Biochemist: The target is an alpha/beta fold hydrolase from Lactobacillus: MLFETSDNIKINYKLTGKGKTIVLVNGFGAYQEIWSAQVSFLNNLGYQVLTYDHRNMGKSQRTEKGHNIVRLTQDLEELISFLKIKQATFMGHSMGASIIFCLIKKMANCS

The starting binder is a nanobody, numbered sequentially along its chain: DVQLQASGGGSVQAGGSLRLSCVASQNIDSFGFMGWYRQVPGSQRERVALIINGRTEYAGSVEGRFTISRDNAKNSIYLQMNNLKPEDSAVYYCRATDRRTYWGQGTQVTVSS

Backbone model:
């Protein structure tokens, strides 16, 4: 599936399963398919799972723009807003953990 | 199905002002985010302004001159465009998202030097 960000970059994502949503956030240089076993496992446990490729990676659009945590965090904010995901558990490591922290900080400031 | 109707385009001299309107066929609180875009023939649509989660963002070329706003009672967003320049001439589109992306029809803005 493709989602076009507010700055016109196409992001490839997959949303599978039913139930409470878990969002898996890639580290630098990874693709969403690295999660395939975890996605299958979580779907079987009754979770909906969102995976996606960061801009310039995997099946997402190649671009020289926005290779920073702030824009990557906004890509995630826009994607979950587009999908109308109001509550989710976020999982990630390395760069993925930095994006999640940045998103939580942004959401805390928007009370 | 969601419909967006954009209006308010026209011709003005440089330094002038216009206000664009976009009326949605449903309550705009239900959208994930909304925005204004513009397109010159032969180019991609570019973001001009965005409303997301109570926050606004602008393209650098229009910051300080353009203001995006919303009126939930009228299911509308607006773009107040001040100090218009010939470079602002384009077809303007509104965008909304609700698990799909919706586009309004374009409204032409022409700014003469």
């Amino acid at each position: 599936m493709l989602f076009e960000t507010s700055d016109n970059i196409k992001i490839n994502y997959k949303l599978t399963g039913k139930g409470k949503t878990i969002v898996l956030v890639n580290g630098f240089g990874a693709y969403q398919e690295i999660w395939s076993a975890q996605v299958s496992f979580l779907n079987n446990l009754g979770y909906q799972v969102l995976t996606y490729d960061h801009r310039n990676m995997g099946k997402s659009q190649r671009t020289e723009k926005g290779h920073n945590i702030v824009r990557l965090t906004q890509d995630l904010e826009e994607l979950i807003s587009f999908l109308k995901i109001k509550q989710a558990t976020f999982m990630g490591h390395s760069m993925g953990a930095s994006i999640i922290f940045c998103l939580i900080k942004k959401m805390a400031n928007c009370s | 199905d969601v419909q967006l109707q954009a209006s308010g385009g026209g011709s003005v001299q440089a330094g002038g002002s216009l206000r664009l309107s976009c009326v949605a066929s449903q309550n705009i609180d239900s959208f994930g985010f909304m925005g204004w875009y513009r397109q010159v023939p032969g180019s991609q649509r570019e973001r001009v302004a965005l409303i997301i989660n109570g926050r606004t963002e602008y393209a650098g070329s229009v910051e300080g001159r353009f203001t995006i706003s919303r009126d939930n009672a009228k299911n509308s967003i607006y773009l107040q465009m001040n100090n218009l320049k010939p470079e602002d001439s384009a077809v303007y589109y509104c965008r909304a998202t609700d698990r799909r992306t919706y586009w309004g029809q374009g409204t032409q803005v022409t700014v003469s030097s």

Structural biologist: Every structure and outcome here is a computed prediction rather than a measurement.

Biochemist: The first candidate has Ile52→Lys in CDR2 and Arg100→Val in CDR3. Ile52 rests against the target's Glu77 and Glu78, while Arg100 grazes its Phe82. What happens?

Structural biologist: A large predicted loss, with no reliable placement of the binder. Lysine might seem suited to glutamates, but isoleucine may fit their carbon stems better. Either mutation could be responsible.

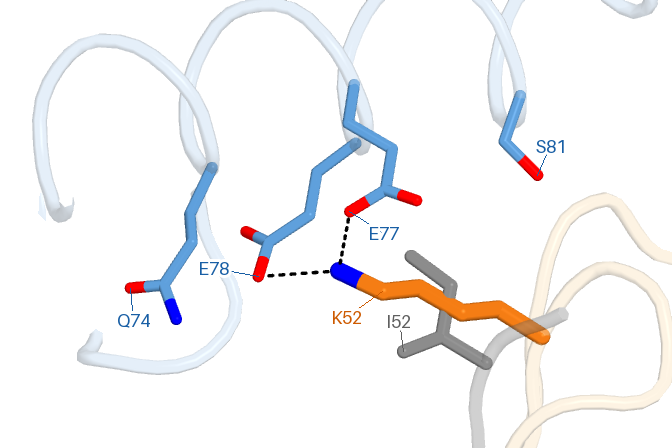
Ile52→Lys near the target's Gln74, Glu77, Glu78 and Ser81, with the old side chain gray, the new one orange and target residues blue. Throughout, dashed lines are the polar contacts of just the one model drawn; the description keeps to bonds found in a majority of the models.

Biochemist: Back to the start, then, with Gly32→Thr in CDR1. The glycine just brushes the target's Ser81.

Structural biologist: Predicted affinity decreases sharply, and the binding mode becomes uncertain. There may be no room for a side chain, or the loop may need a backbone shape that glycine adopts most easily.

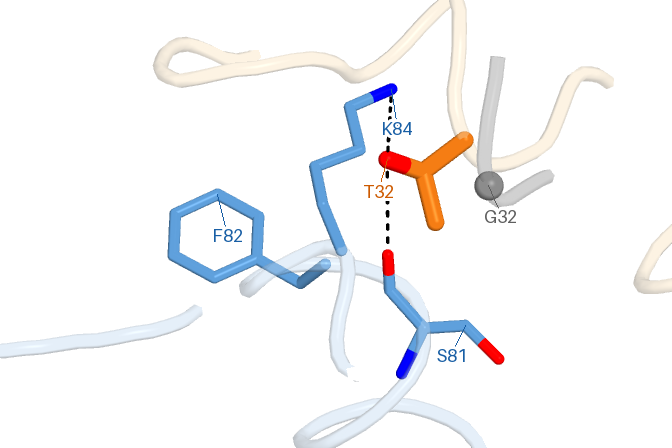
Gly32→Thr beside the target's Ser81, Phe82 and Lys84.

Biochemist: What about Thr97→Asp with Arg99→Glu, in CDR3? Thr97 leans on the target's Phe82. Arg99 hydrogen-bonds to the backbone of target Phe82 and Leu83, and lies against Leu83 and Lys84.

Structural biologist: It is much less likely to bind, by the model, and no clear complex emerges. Carboxylates are costly to shield from water, so they may suit this hydrophobic patch poorly.

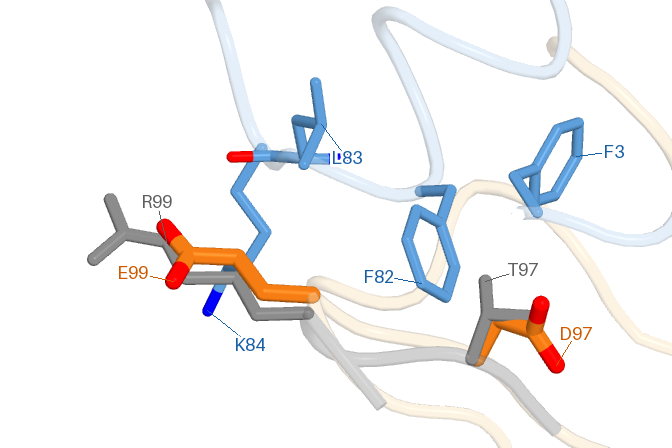
Thr97→Asp and Arg99→Glu, laid onto the earlier pose, with the target's Phe82, Leu83 and Lys84.

Biochemist: And Gly32→Leu, again at the light contact with the target's Ser81?

Structural biologist: Another large predicted loss, without a dependable pose. A polar and a hydrophobic replacement fare alike, suggesting that space or backbone shape is the issue.

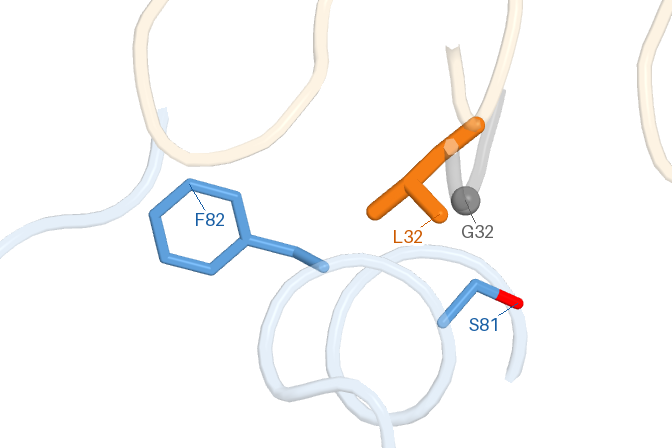
Gly32→Leu next to the target's Ser81 and Phe82.

Biochemist: Next come Phe33→Asn in CDR1 and Asp98→Gln in CDR3. Phe33 sits against the target's Phe3 and Glu78, and Asp98 forms a salt bridge with its Lys84.

Structural biologist: This is expected to be a far weaker binder, and it has no settled position. An aromatic contact and a charge pair go together, so their costs can't be separated.

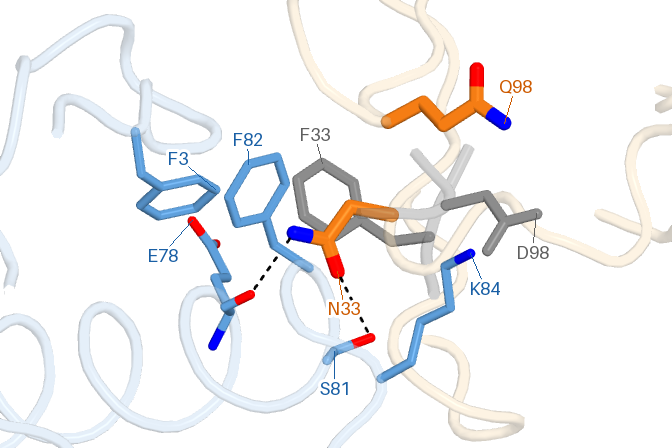
Phe33→Asn and Asp98→Gln with the target's Phe3, Glu78 and Lys84.

Biochemist: How does Arg99→Gly fare? That is the arginine touching the target's Phe82, Leu83 and Lys84.

Structural biologist: Predicted affinity increases, and this becomes the running best. Gly99 keeps only the backbone-to-backbone hydrogen bond with target Phe82. Lost contacts don't explain a gain, but removing a positive charge near target Lys84, or letting the loop relax, might.

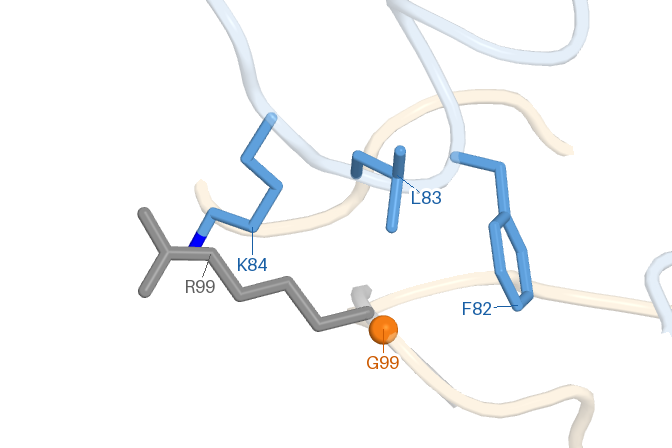
Arg99→Gly beside the target's Phe82, Leu83 and Lys84.

Biochemist: With Gly99 in place, what about Asn53→Asp in CDR2 and Thr97→Ile? Asn53 hydrogen-bonds to the target's Glu77 and Ser81, and Thr97 meets its Phe82.

Structural biologist: The predicted loss is large, and the pose is unresolved. Aspartate would replace a hydrogen-bond donor with a negative charge facing target Glu77, though the bulkier isoleucine could also contribute.

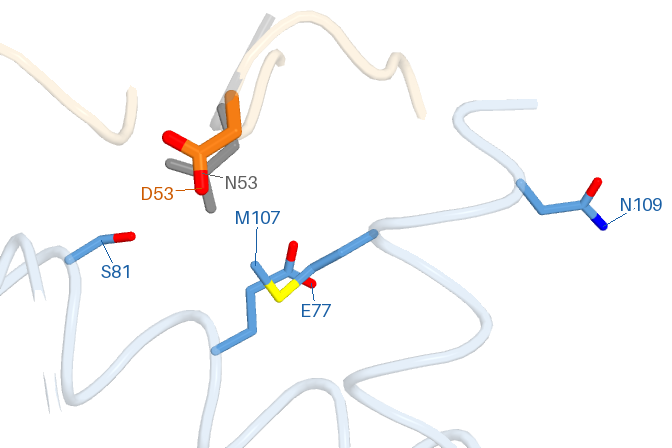
Asn53→Asp near the target's Glu77 and Ser81.

Biochemist: Now Ser30→Val in CDR1 with Ile52→Leu. Ser30's backbone hydrogen-bonds to the target's Lys84, and in the running best Ile52 touches target Glu77, Glu78 and Ser81.

Structural biologist: By the model, it is far less likely to bind. Val30 keeps the backbone bond, and Leu52 retains both glutamates but loses Ser81. CDR1 gains contacts with target Lys84, Ser81 and Ser6, while the binder's Asn53 and Glu57 lose their hydrogen bonds to target Glu77, Ser81 and Gln74. That looks like a poor trade for CDR2's grip on the helix.

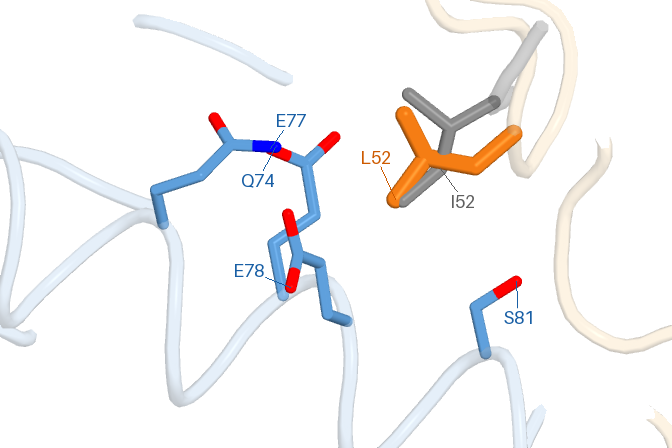
Ile52→Leu among the target's Gln74, Glu77, Glu78 and Ser81.

Biochemist: And Ile52→Leu alone, against those same three target residues?

Structural biologist: Predicted affinity is essentially unchanged, and the running best keeps Ile52. Leucine shifts onto target Gln74 and Glu77, apparently an equivalent fit. So the previous loss probably involves Val30, alone or in combination.

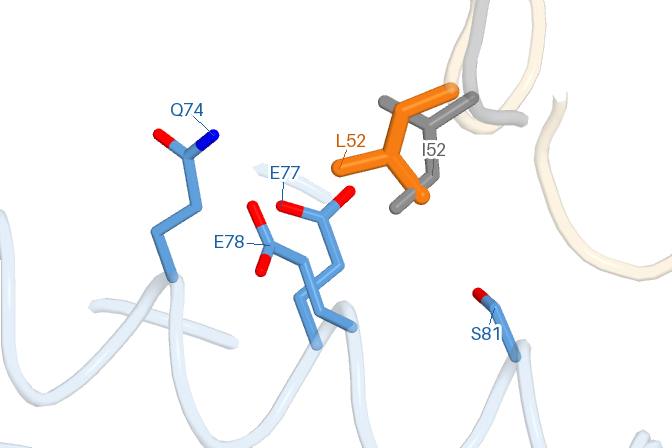
Ile52→Leu on its own, with the target's Gln74, Glu77, Glu78 and Ser81.

Biochemist: What does Phe33→His do to the ring lying against the target's Phe3 and Glu78?

Structural biologist: It brings a large predicted loss and leaves no trustworthy pose. Histidine is aromatic too, but smaller and more polar, so the site seems to want phenylalanine's particular size and hydrophobicity.

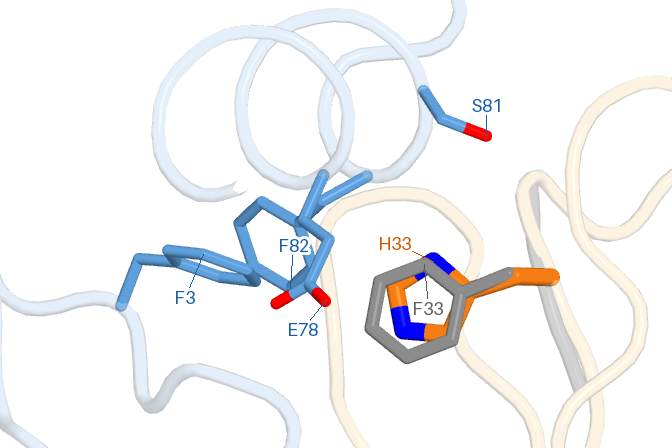
Phe33→His near the target's Phe3, Glu78 and Phe82.

Biochemist: Then Ser30→Tyr, where the backbone bonds to the target's Lys84?

Structural biologist: It is about as likely to bind, by the model, so Ser30 stays. Tyr30 makes the same backbone bond, and its ring appears to add nothing.

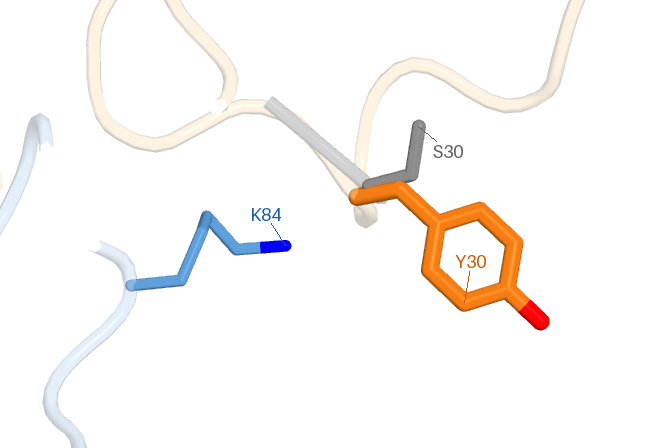
Ser30→Tyr beside the target's Lys84.

Biochemist: Consider Phe33→Lys with Arg55→Trp in CDR2. Phe33 contacts the target's Phe3 and Glu78. Arg55 forms a salt bridge with target Glu77, though it lies near the like-charged Lys106.

Structural biologist: Predicted affinity falls steeply, with no convincing arrangement. Lysine can't reproduce the flat ring, and tryptophan can't form the salt bridge. Either could account for it.

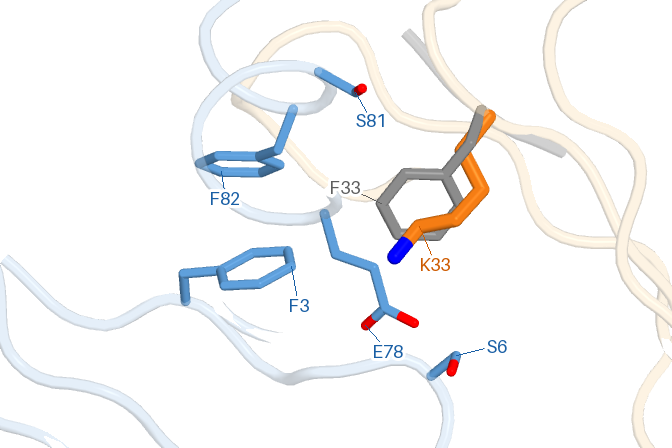
Phe33→Lys, laid onto the earlier pose, with the target's Phe3, Ser6 and Glu78.

Biochemist: What about Ser30→Leu, at the backbone bond to target Lys84, together with Phe33→Tyr, against target Phe3 and Glu78?

Structural biologist: It is expected to be a much weaker binder. Leu30 keeps its bond, and Tyr33 keeps both contacts while adding hydrogen bonds to the backbone of target Glu4, Thr5 and Ser6. CDR1 also gains backbone bonds to target Ser81 and Lys84. However, the binder's Asn53 loses both hydrogen bonds and its Arg47 stops packing against target Ser6. Extra contacts may come at the price of shifting the binder, though neither mutation is isolated.

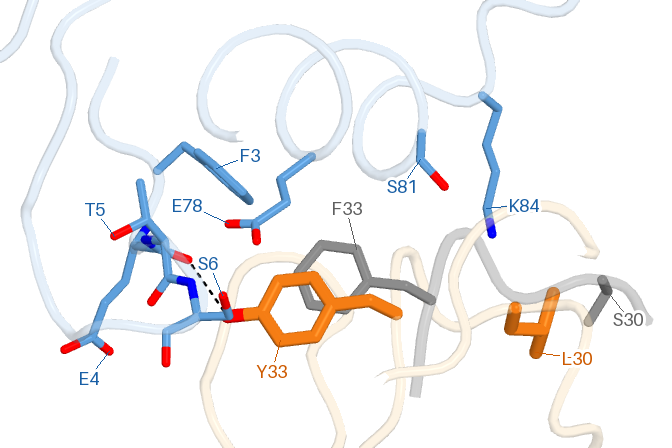
Ser30→Leu and Phe33→Tyr with the target's Phe3, Glu4, Thr5, Ser6, Glu78 and Lys84.

Biochemist: Next are Arg95→Tyr and Arg100→Val, both in CDR3. Arg95 hydrogen-bonds to the backbone of the target's Glu4, and Arg100 skims its Phe82.

Structural biologist: The model finds binding much less likely and can't place the nanobody with confidence. Tyrosine may lack arginine's flexible reach to that strand, but Val100 is also a suspect.

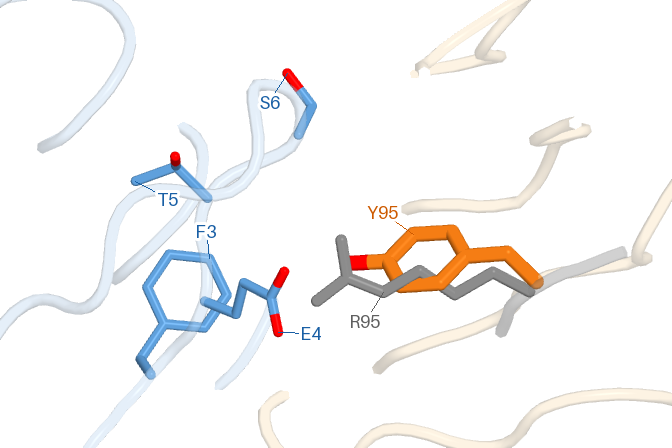
Arg95→Tyr, laid onto the earlier pose, beside the target's Phe3, Glu4, Thr5 and Ser6.

Biochemist: And Ser30→Pro with Phe33→Ser, at the binder's contacts with target Lys84 and with target Phe3 and Glu78, respectively?

Structural biologist: A large predicted loss, with the pose left in doubt. Serine probably leaves a gap where the ring sits, and proline may distort CDR1.

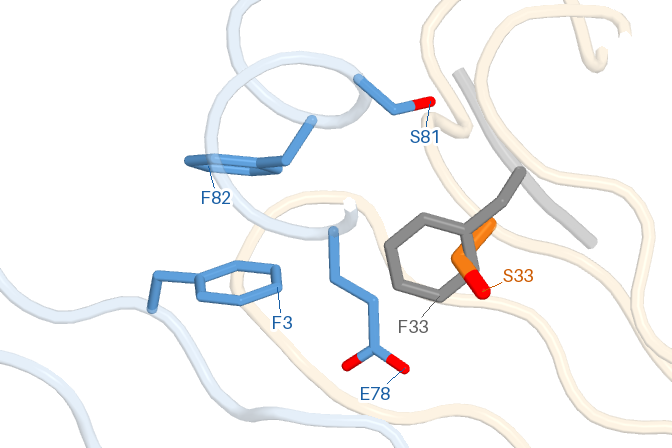
Phe33→Ser near the target's Phe3, Glu78 and Phe82.

Biochemist: How about Arg95→Asn and Arg100→Tyr? These arginines reach the target's Glu4 backbone and the edge of its Phe82, respectively.

Structural biologist: Predicted affinity decreases greatly, and no firm pose remains. Asparagine may be too short to reach the strand. Both mutations also remove positive charge from a binder facing a glutamate-rich surface, so neither can be singled out.

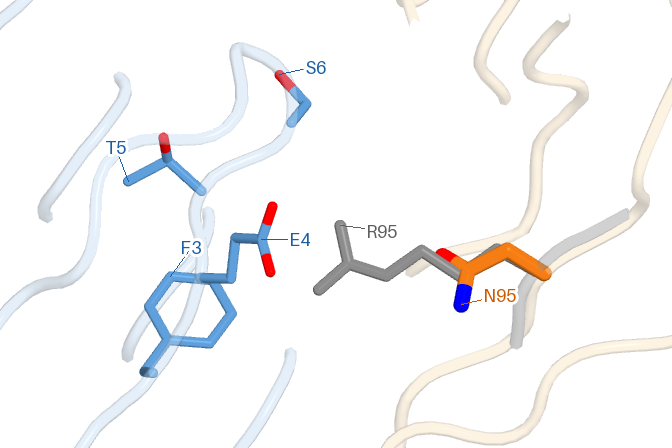
Arg95→Asn, laid onto the earlier pose, with the target's Phe3, Glu4, Thr5 and Ser6.

Biochemist: What follows from Ile52→Thr, against the target's Glu77, Glu78 and Ser81?

Structural biologist: A far weaker binder is expected, with no well-defined complex. Threonine keeps isoleucine's branching but is smaller and polar. Since leucine alone is tolerated, hydrophobic bulk seems to be what counts.

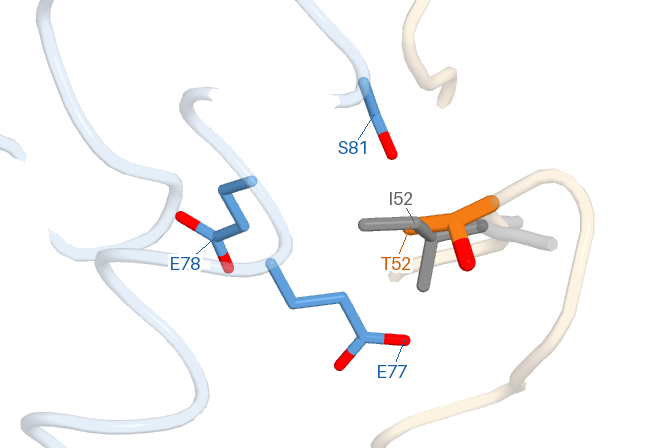
Ile52→Thr beside the target's Glu77, Glu78 and Ser81.

Biochemist: Now Ile28→Val in CDR1 with Asp98→Ala. Ile28 makes no consistent target contact, while Asp98 lies against the target's Lys84 in a salt bridge.

Structural biologist: That is a predicted gain, and both mutations join Gly99 in the running best. Val28 still has no steady contact, and Ala98 only grazes target Phe82 and Lys84. The binder's Phe31 and Phe33 gain backbone hydrogen bonds to target Lys84 and Ser81, respectively, while its Asn53 loses the one to Ser81. CDR1 may be settling more snugly, though either mutation could be the cause.

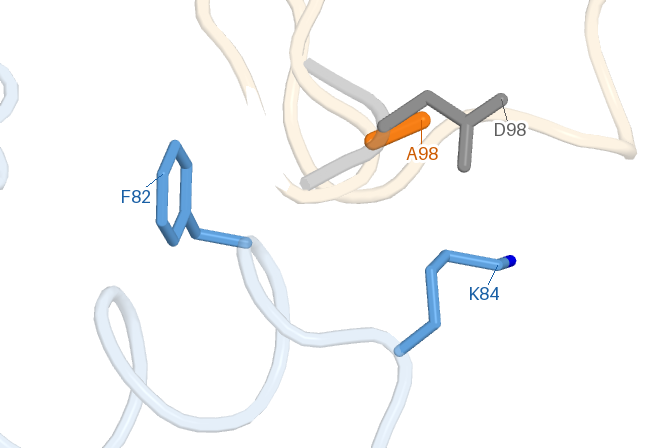
Asp98→Ala near the target's Phe82 and Lys84.

Biochemist: From there, what about Thr97→Ser and Ala98→Asp? Thr97 rests on the target's Phe82, and Ala98 brushes its Phe82 and Lys84.

Structural biologist: The predicted loss is large. Ser97 only skims target Phe3 and Phe82, and Asp98 grazes Phe82 without recovering its salt bridge. The binder's Asn53 regains its bond to target Ser81, but its Phe33 loses its own. Threonine's missing methyl may loosen the packing, and the returning aspartate may undo the previous benefit.

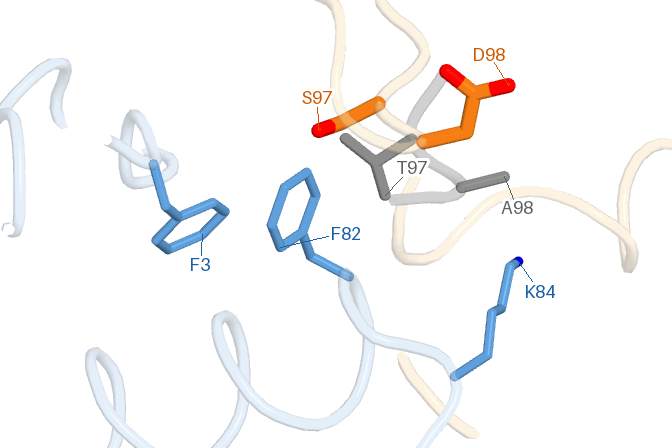
Thr97→Ser and Ala98→Asp with the target's Phe3, Phe82 and Lys84.

Biochemist: Which design is best overall?

Structural biologist: The one carrying Ile28→Val, Asp98→Ala and Arg99→Gly: DVQLQASGGGSVQAGGSLRLSCVASQNVDSFGFMGWYRQVPGSQRERVALIINGRTEYAGSVEGRFTISRDNAKNSIYLQMNNLKPEDSAVYYCRATAGRTYWGQGTQVTVSS

It is expected to be a much stronger binder than the start, although its modelled interface is only moderately certain.

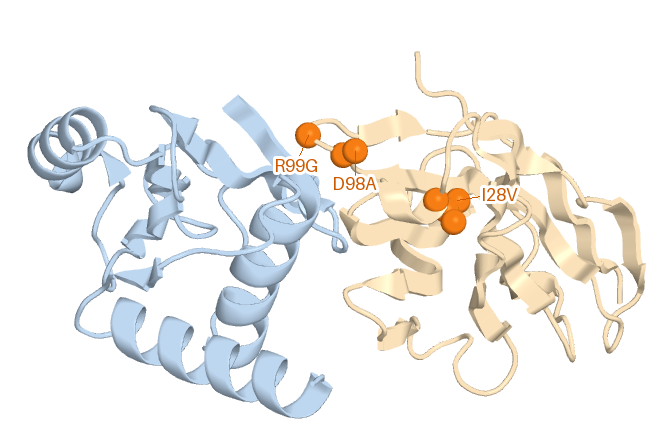
The whole final complex, with the target pale blue, the binder pale orange and the side chains that differ from the start as orange spheres.

Biochemist: So what does this target want from a binder?

Structural biologist: The predictions favor hydrophobic packing bordered by hydrogen bonds. The clearest side-chain preferences are the binder's Phe33 against target Phe3 and Glu78, isoleucine or leucine at 52 against the helix, and glycine at 32. Small side chains at 98 and 99 go with the gains, while the binder's backbone at 30, 31, 33 and 99 bonds to target Ser81, Phe82 and Lys84.

The predictions also favor keeping the binder's Asn53 and Arg55 facing target Glu77, Arg95 reaching the Glu4 and Thr5 backbone, and Thr97 on Phe82, though these are only ever changed in pairs. The binder's Glu57 bonds to target Gln74, and its Tyr37, Arg47 and Leu50 meet target Ser6, all untested by mutation.

What they disfavor is a side chain at 32, a smaller or more polar residue at 33 or 52, and possibly new negative charge near target Glu77 or Phe82. Added contacts appear not to pay when they cost CDR2 its hydrogen bond to target Glu77.